Client: The target is prefoldin subunit 4 from Pancrustacea: MSSSFFYGFVERKKFHADSDIHITLEDQQKINRFARHNAKWEELREDLKSKKADLQNLEDATNDVDEAELSDEPGPIPFVVGEVFVHLSIDEAREKLEEAKQKAKKDIESLEAEITGVKAAMSDLKTQLYAKFGSSINLEAEEE

The starting minibinder is: SLEELVDEAFERAGEYGAEDAIKFLISEIEDEDELIEALEKLIEKAKEEEKGVAALSLKITAQIILALVRANQ

This is the structural model for those sequences.
């Protein structure tokens, strides 16, 4: 337990000058919860970045379909299904791309909502930990 | 060596948690200056090699213990 660990440390060193500084079990639990939230936040950030890239690719593909429609020779558009090309009409391709874009937008909204919740929980724990430990700790994640 | 002890403490933190890792260093290192150096190395290792829950928890806990050891000098 963090309380036993802290007191055991103090007793074994015998020559400490300041016995008012403690790590309690409650403090260790807050540290561990903050670390868990931080890991979740980083996971969600990676997922969000990936999904935003997916949406961008779908928007680029929509532009390519729009350019093909403006050509004088409209024809089937090759579309990848697994490792096989399938030719779609311009209207079919546009419909499939719109479905995929709407799904990606919903996924992005969900990820952003989760991130907001996790950051709020981290902010609350950060306030509590800084109030007690101040300059002894650094809770700012910034290796982006 | 001190580096070997830091490496073992880091491994312990992943398997058994920050308390076990710090307790291990304190039990193996009697000299306070060496303990301070070991804690500093442990914090740097936790910042560089692992981005998970155990590494961040270890970093924060080790920072607090380092402050306590320094205040005891």
């Amino acid at each position: 337990m963090s309380s036993s660990f802290f007191y055991g440390f103090v007793e074994r060193k015998k020559f400490h000058a300041d016995s008012d500084i403690h790590i309690t079990l409650e403090d260790q639990q807050k540290i561990n919860r903050f670390a868990r939230h931080n890991a979740k936040w980083e996971e969600l950030r990676e997922d969000l970045k990936s999904k935003k890239a997916d949406l961008q690719n779908l928007e680029d593909a929509t532009n390519d379909v729009d350019e093909a429609e403006l050509s004088d020779e409209p024809g089937p558009i090759p579309f990848v299904v697994g490792e096989v090309f399938v030719h779609l009409s311009i209207d079919e391709a546009r419909e499939k791309l719109e479905e995929a874009k709407q799904k990606a937008k919903k996924d992005i909204e969900s990820l952003e909502a989760e991130i907001t919740g996790v950051k709020a929980a981290m902010s609350d724990l950060k306030t509590q930990l800084y109030a007690k430990f101040g300059s002894s700790i650094n809770l700012e994640a910034e290796e982006e | 060596s001190l580096e070997e002890l830091v490496d073992e403490a880091f491994e312990r933190a992943g398997e058994y948690g920050a308390e076990d890792a710090i307790k291990f260093l304190i039990s193996e290192i009697e000299d306070e200056d060496e303990l301070i150096e070991a804690l500093e190395k442990l914090i740097e290792k936790a910042k560089e090699e692992e981005k998970g829950v155990a590494a961040l928890s270890l970093k924060i806990t080790a920072q607090i213990i380092l402050a306590l050891v320094r205040a005891n000098q």

Consultant: All structures and outcomes here come from computation, not from experiment.

Client: Round one changes the binder by I26Y, K51V and V53F. I26 rests on target F9, K51 grazes E42, and V53 lies against A35 and R36. Does this variant outperform the start at binding?

Consultant: No, it is predicted to underperform badly, with no reliable placement on the target. The aromatic rings may crowd the interface, but no single change can be blamed.

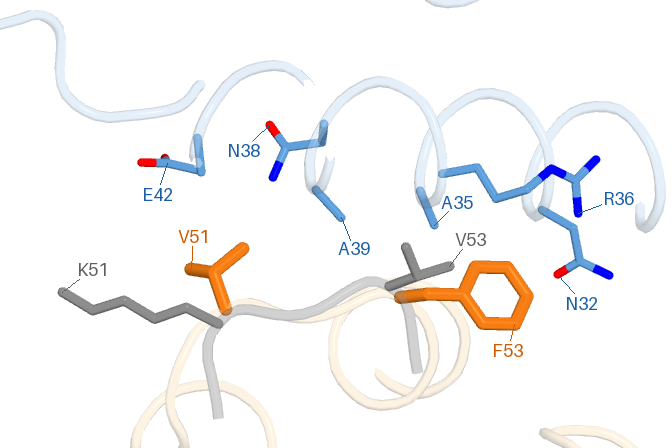
V53F and K51V near target A35, R36 and E42, with old side chains gray, new ones orange and target residues blue. Each close-up shows one of several predicted models, with close polar atoms joined by dashes; the text counts only contacts that most of the models share.

Client: Binder loop residue N72 brushes target F15, H16 and A17. Is binding diminished in the N72T variant?

Consultant: No, predicted binding is about the same. The binder shifts and threonine skims target F15 and S19, apparently trading one marginal contact for another. The start remains our baseline.

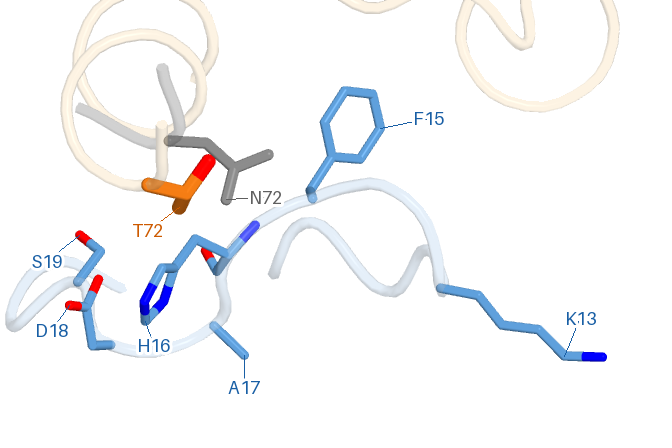
N72T near target F15, H16, A17 and S19.

Client: L56, in binder helix 4, sits against target F34, A35 and N38. Tell me whether L56S gains or loses affinity.

Consultant: It loses much of its predicted affinity, and no convincing complex forms. Serine is probably too small and polar to cover this patch.

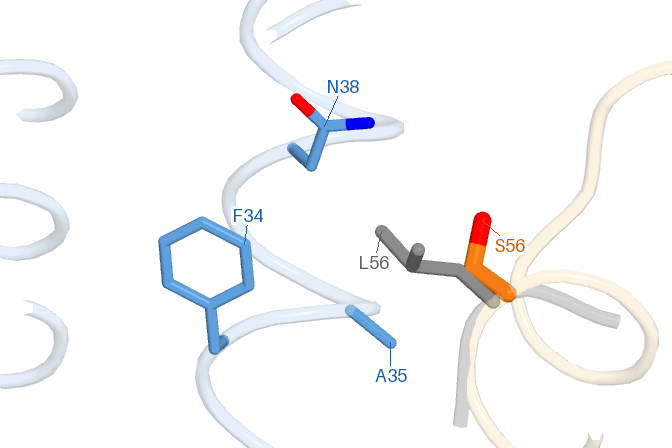
L56S beside target F34, A35 and N38.

Client: Next come V53L, I65V and L68F in helix 4. V53 meets target A35 and R36, I65 meets I23, and L68 meets I21. Does this outperform the baseline?

Consultant: No, it fares far worse in the model, with no dependable pose. All three stay hydrophobic, so shape may matter, though their effects cannot be separated.

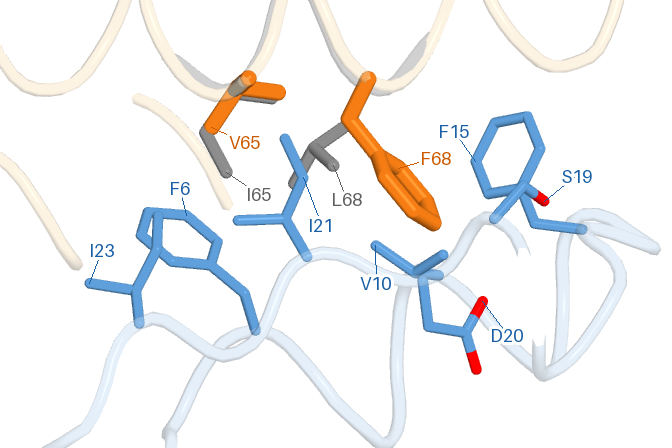
L68F and I65V near target F15, I21 and I23.

Client: Q63, in helix 4, leans on target I137 and hydrogen-bonds to the N138 backbone. Does Q63E diminish binding?

Consultant: No; predicted binding is enhanced, and Q63E enters the baseline. Glutamate keeps both interactions, so the contacts don't explain the gain. Its negative charge may contribute.

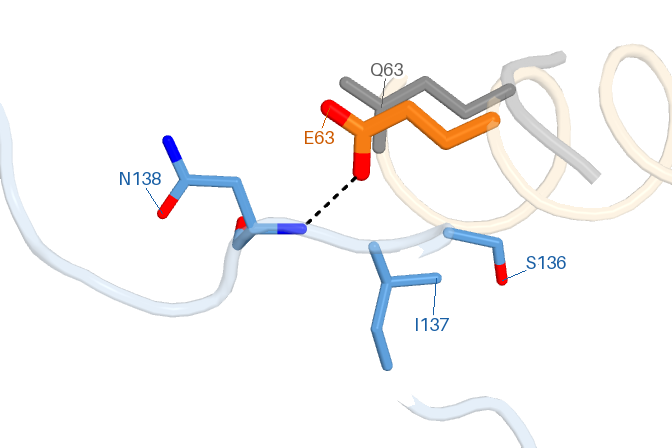
Q63E beside target I137 and N138.

Client: E63L replaces that glutamate at target I137 and N138. Does it gain or lose affinity?

Consultant: It is predicted to lose heavily, leaving the binder's position uncertain. Leucine's side chain cannot hydrogen-bond, which suggests the link to the target backbone matters.

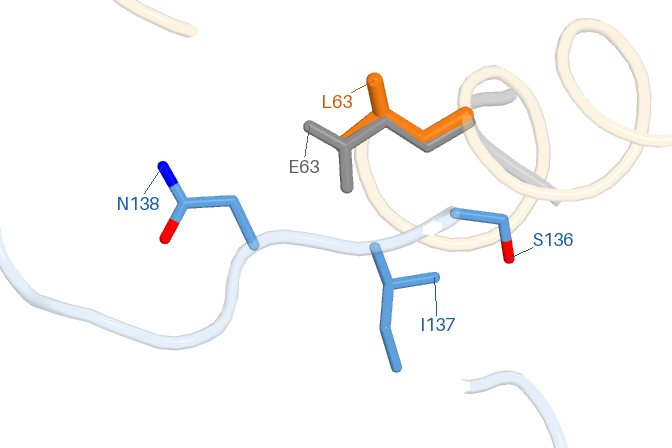
E63L laid onto the earlier pose, beside target I137 and N138.

Client: Now E19S and I26E in helix 2, with I60S in helix 4. E19 grazes target S3, I26 currently lacks a steady partner, and I60 nestles against target I31, F34 and L139. Does this beat the baseline?

Consultant: No, modelled binding is far poorer, with no credible docking. Losing isoleucine from a hydrophobic cluster is a plausible cause, though this round doesn't isolate it.

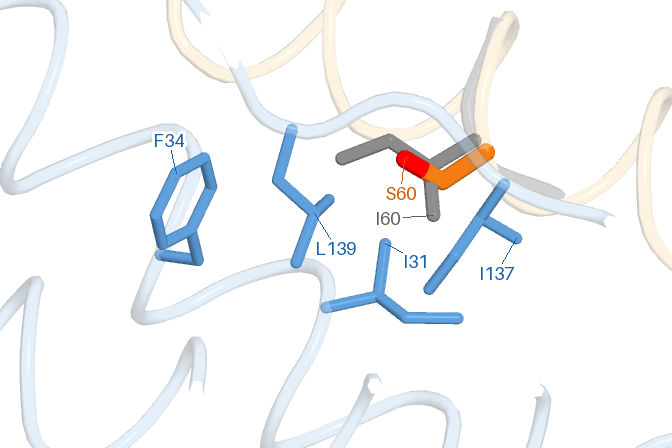
I60S laid onto the earlier pose, among target I31, F34 and L139.

Client: Take I26L, E63L and I65V together. I26 has no stable contact, E63 holds target I137 and N138, and I65 touches target I23. Is binding diminished?

Consultant: Yes, sharply in the prediction, and no clear arrangement emerges. E63L does similar harm alone, so it could account for this.

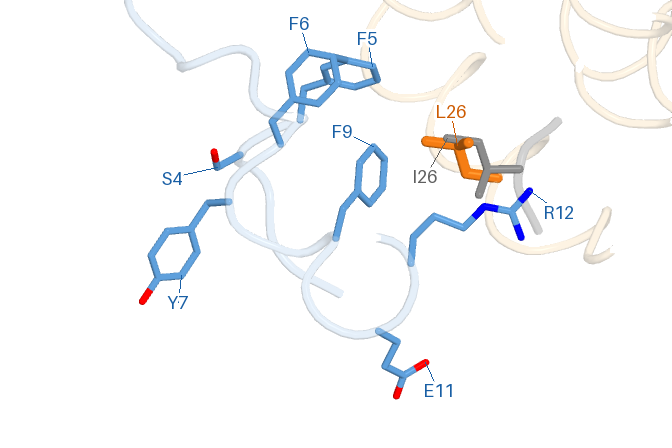
I26L near target F5, F6 and F9.

Client: Next are E30D in a loop, L35F in helix 3 and S57E in helix 4. Only S57 has a steady contact, a hydrogen bond to target N32. Tell me whether affinity rises or falls.

Consultant: Predicted affinity falls steeply. D30 forms a salt bridge with target K14, F35 meets F15, and E57 still bonds to N32. However, the binder shifts and its T61 loses a hydrogen bond to target Q28. The added contacts may come at the expense of overall fit.

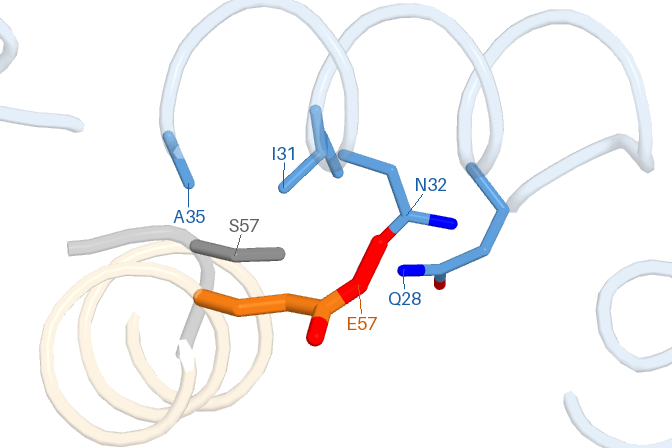
S57E near target Q28, I31 and N32.

Client: K23, in binder helix 2, has no consistent contact in this baseline. Does K23Y outperform it?

Consultant: Yes, by a wide predicted margin, so K23Y is carried forward. Tyrosine settles against target M1, F5, F6 and F9, whose aromatic rings probably suit it better than charged lysine. Binder E19 also gains a hydrogen bond to target Y7, while I26 reaches F15 and I65 reaches V10.

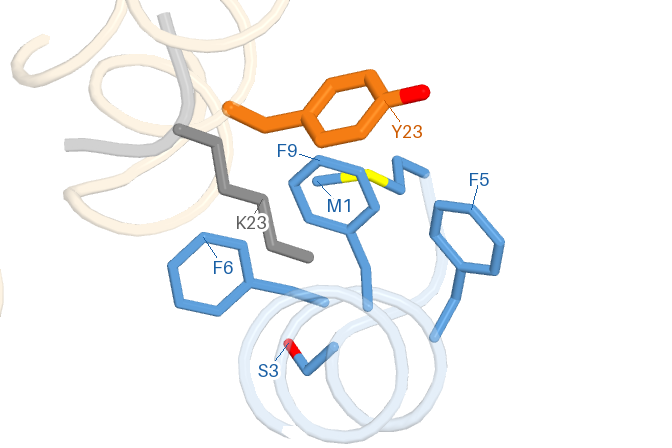
K23Y among target M1, F5, F6 and F9.

Client: Now I60L, I64K and V69L in helix 4. I60 contacts target I31, F34 and L139; I64 contacts I23, F133 and I137; V69 contacts F15. Is binding diminished?

Consultant: Yes, greatly, according to the model, which finds no trustworthy pose. Burying lysine's charge among hydrophobic residues is my main suspect, but either leucine could also fit poorly.

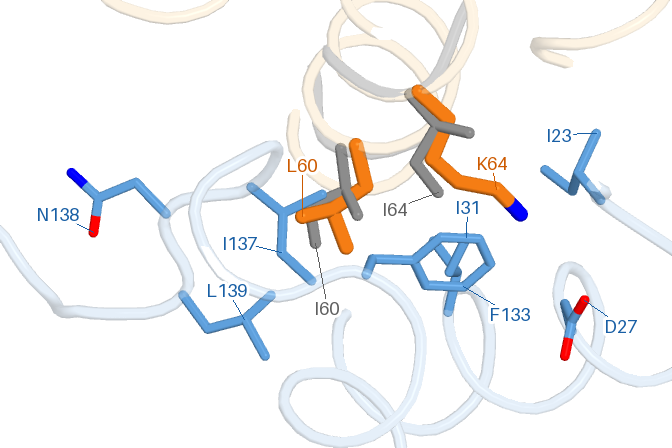
I64K and I60L laid onto the earlier pose, near target I23, I31, F133 and I137.

Client: I60R alone replaces the isoleucine facing target I31, F34 and L139. Is affinity gained or lost?

Consultant: The predicted loss is large, with no settled binding mode. This cluster likely cannot accommodate a long, charged side chain.

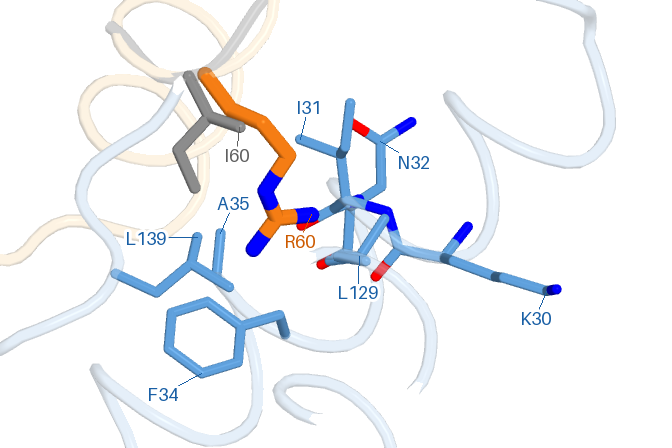
I60R laid onto the earlier pose, among target I31, F34 and L139.

Client: I22, in helix 2, presses on target F6. Does I22V outperform the baseline?

Consultant: No, it is predicted to underperform severely. Valine loses that contact and the binder moves. Binder E19 lets go of target S3 and F6, and Y23 of M1, although E30 gains a salt bridge to target K14. One methyl group seems to help seat this helix.

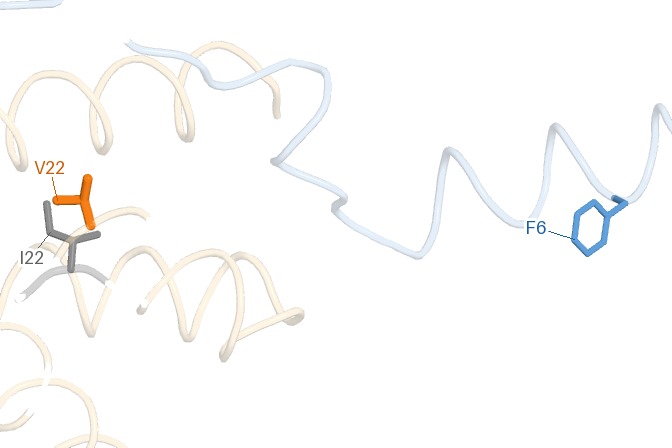
I22V beside target F6.

Client: Binder V53 lies on target A35 and R36. Is binding diminished in V53W?

Consultant: No, computed binding is essentially unchanged, and the baseline keeps valine. Tryptophan retains both contacts and adds target N32, while binder S57 gains a hydrogen bond to target Q28. There appears to be room for bulk but little reward, so size at 53 alone is unlikely to explain the earlier losses.

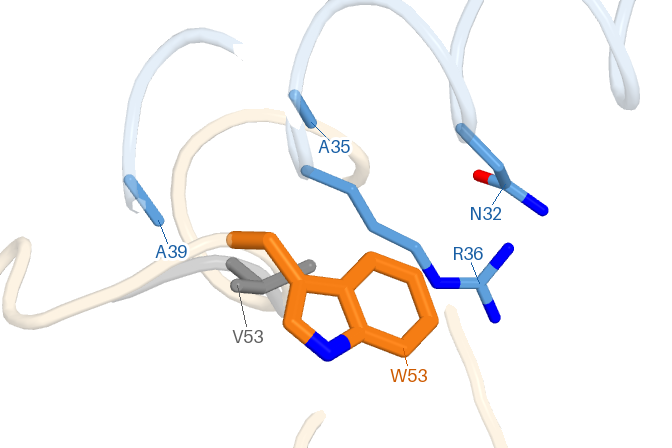
V53W near target N32, A35 and R36.

Client: Consider S57A with A71G and N72E in the binder's tail. S57 hydrogen-bonds to target N32, A71 grazes S19, and N72 lies against F15 and H16, bonding to their backbone. Tell me whether this gains or loses affinity.

Consultant: It gains predicted affinity, and all three join the baseline. A57 and G71 touch the target only lightly. The backbones of binder E72 and V69 hydrogen-bond to target S19 and H16 respectively, and Q73 bonds to the backbone of target D18. Glycine's flexibility may let the tail rearrange, but the credit belongs to the set.

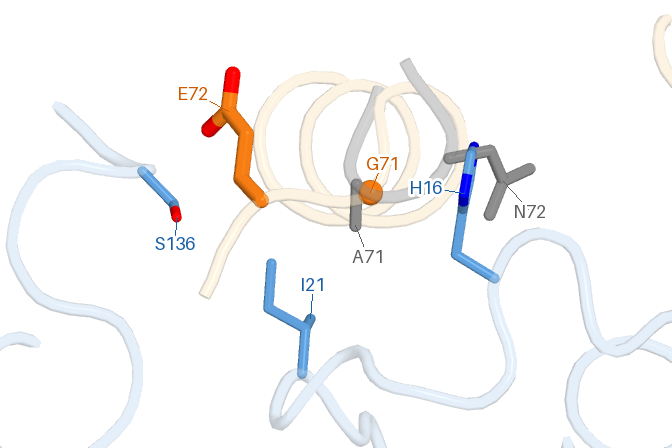
N72E and A71G near target H16, I21 and S136, with the old binder laid onto the new pose.

Client: R70, at the end of helix 4, just brushes target H16. Does R70P outperform the baseline?

Consultant: No, its predicted binding is far weaker. Proline skims target F15 and the binder shifts. Despite new contacts with target R12, K14 and F15, binder E19 loses its bonds to target S3 and Y7, and Y23 leaves M1. Proline lacks a backbone NH and probably distorts the helix.

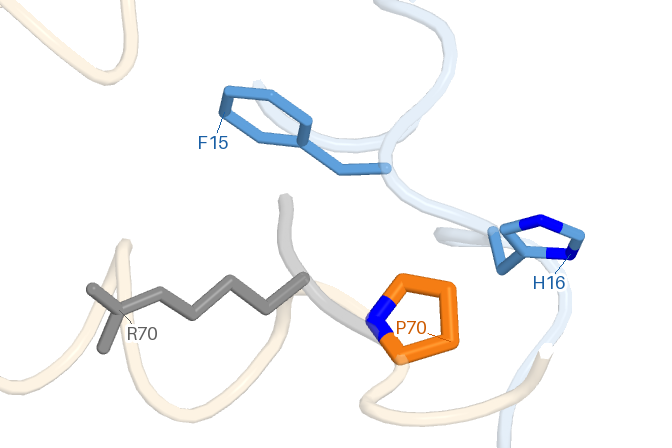
R70P near target F15 and H16.

Client: Which design comes out best overall?

Consultant: The one carrying K23Y, S57A, Q63E, A71G and N72E, which has a confidently modelled interface and is predicted to bind far better than the start: SLEELVDEAFERAGEYGAEDAIYFLISEIEDEDELIEALEKLIEKAKEEEKGVAALALKITAEIILALVRGEQ

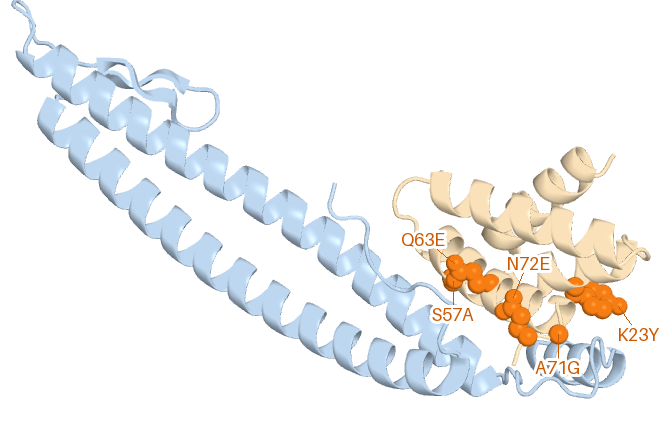
The final complex, with the target pale blue, the binder pale orange and side chains that differ from the start as orange spheres.

Client: What does this target want from a binder?

Consultant: The predictions favor a hydrophobic face on helix 4: L56 against target F34 and A35, I60 against I31, F34 and L139, and I64 against I23, F133 and I137. Binder I65, L68 and V69 extend that face. Polar partners border it, notably glutamate at 63 for the target's N138 backbone and threonine at 61 for target Q28.

On helix 2, they favor tyrosine at 23 and isoleucine at 22 against the target's N-terminal phenylalanines, with E19 bonding to target S3 and Y7. Alanine at 57 and a tail making backbone hydrogen bonds are favored together, while 53 accepts valine or tryptophan.

They argue against charged or small polar residues in the hydrophobic face, leucine at 63, a shorter side chain at 22 and proline at 70. Extra contacts are no guarantee of improvement, especially when established ones are lost.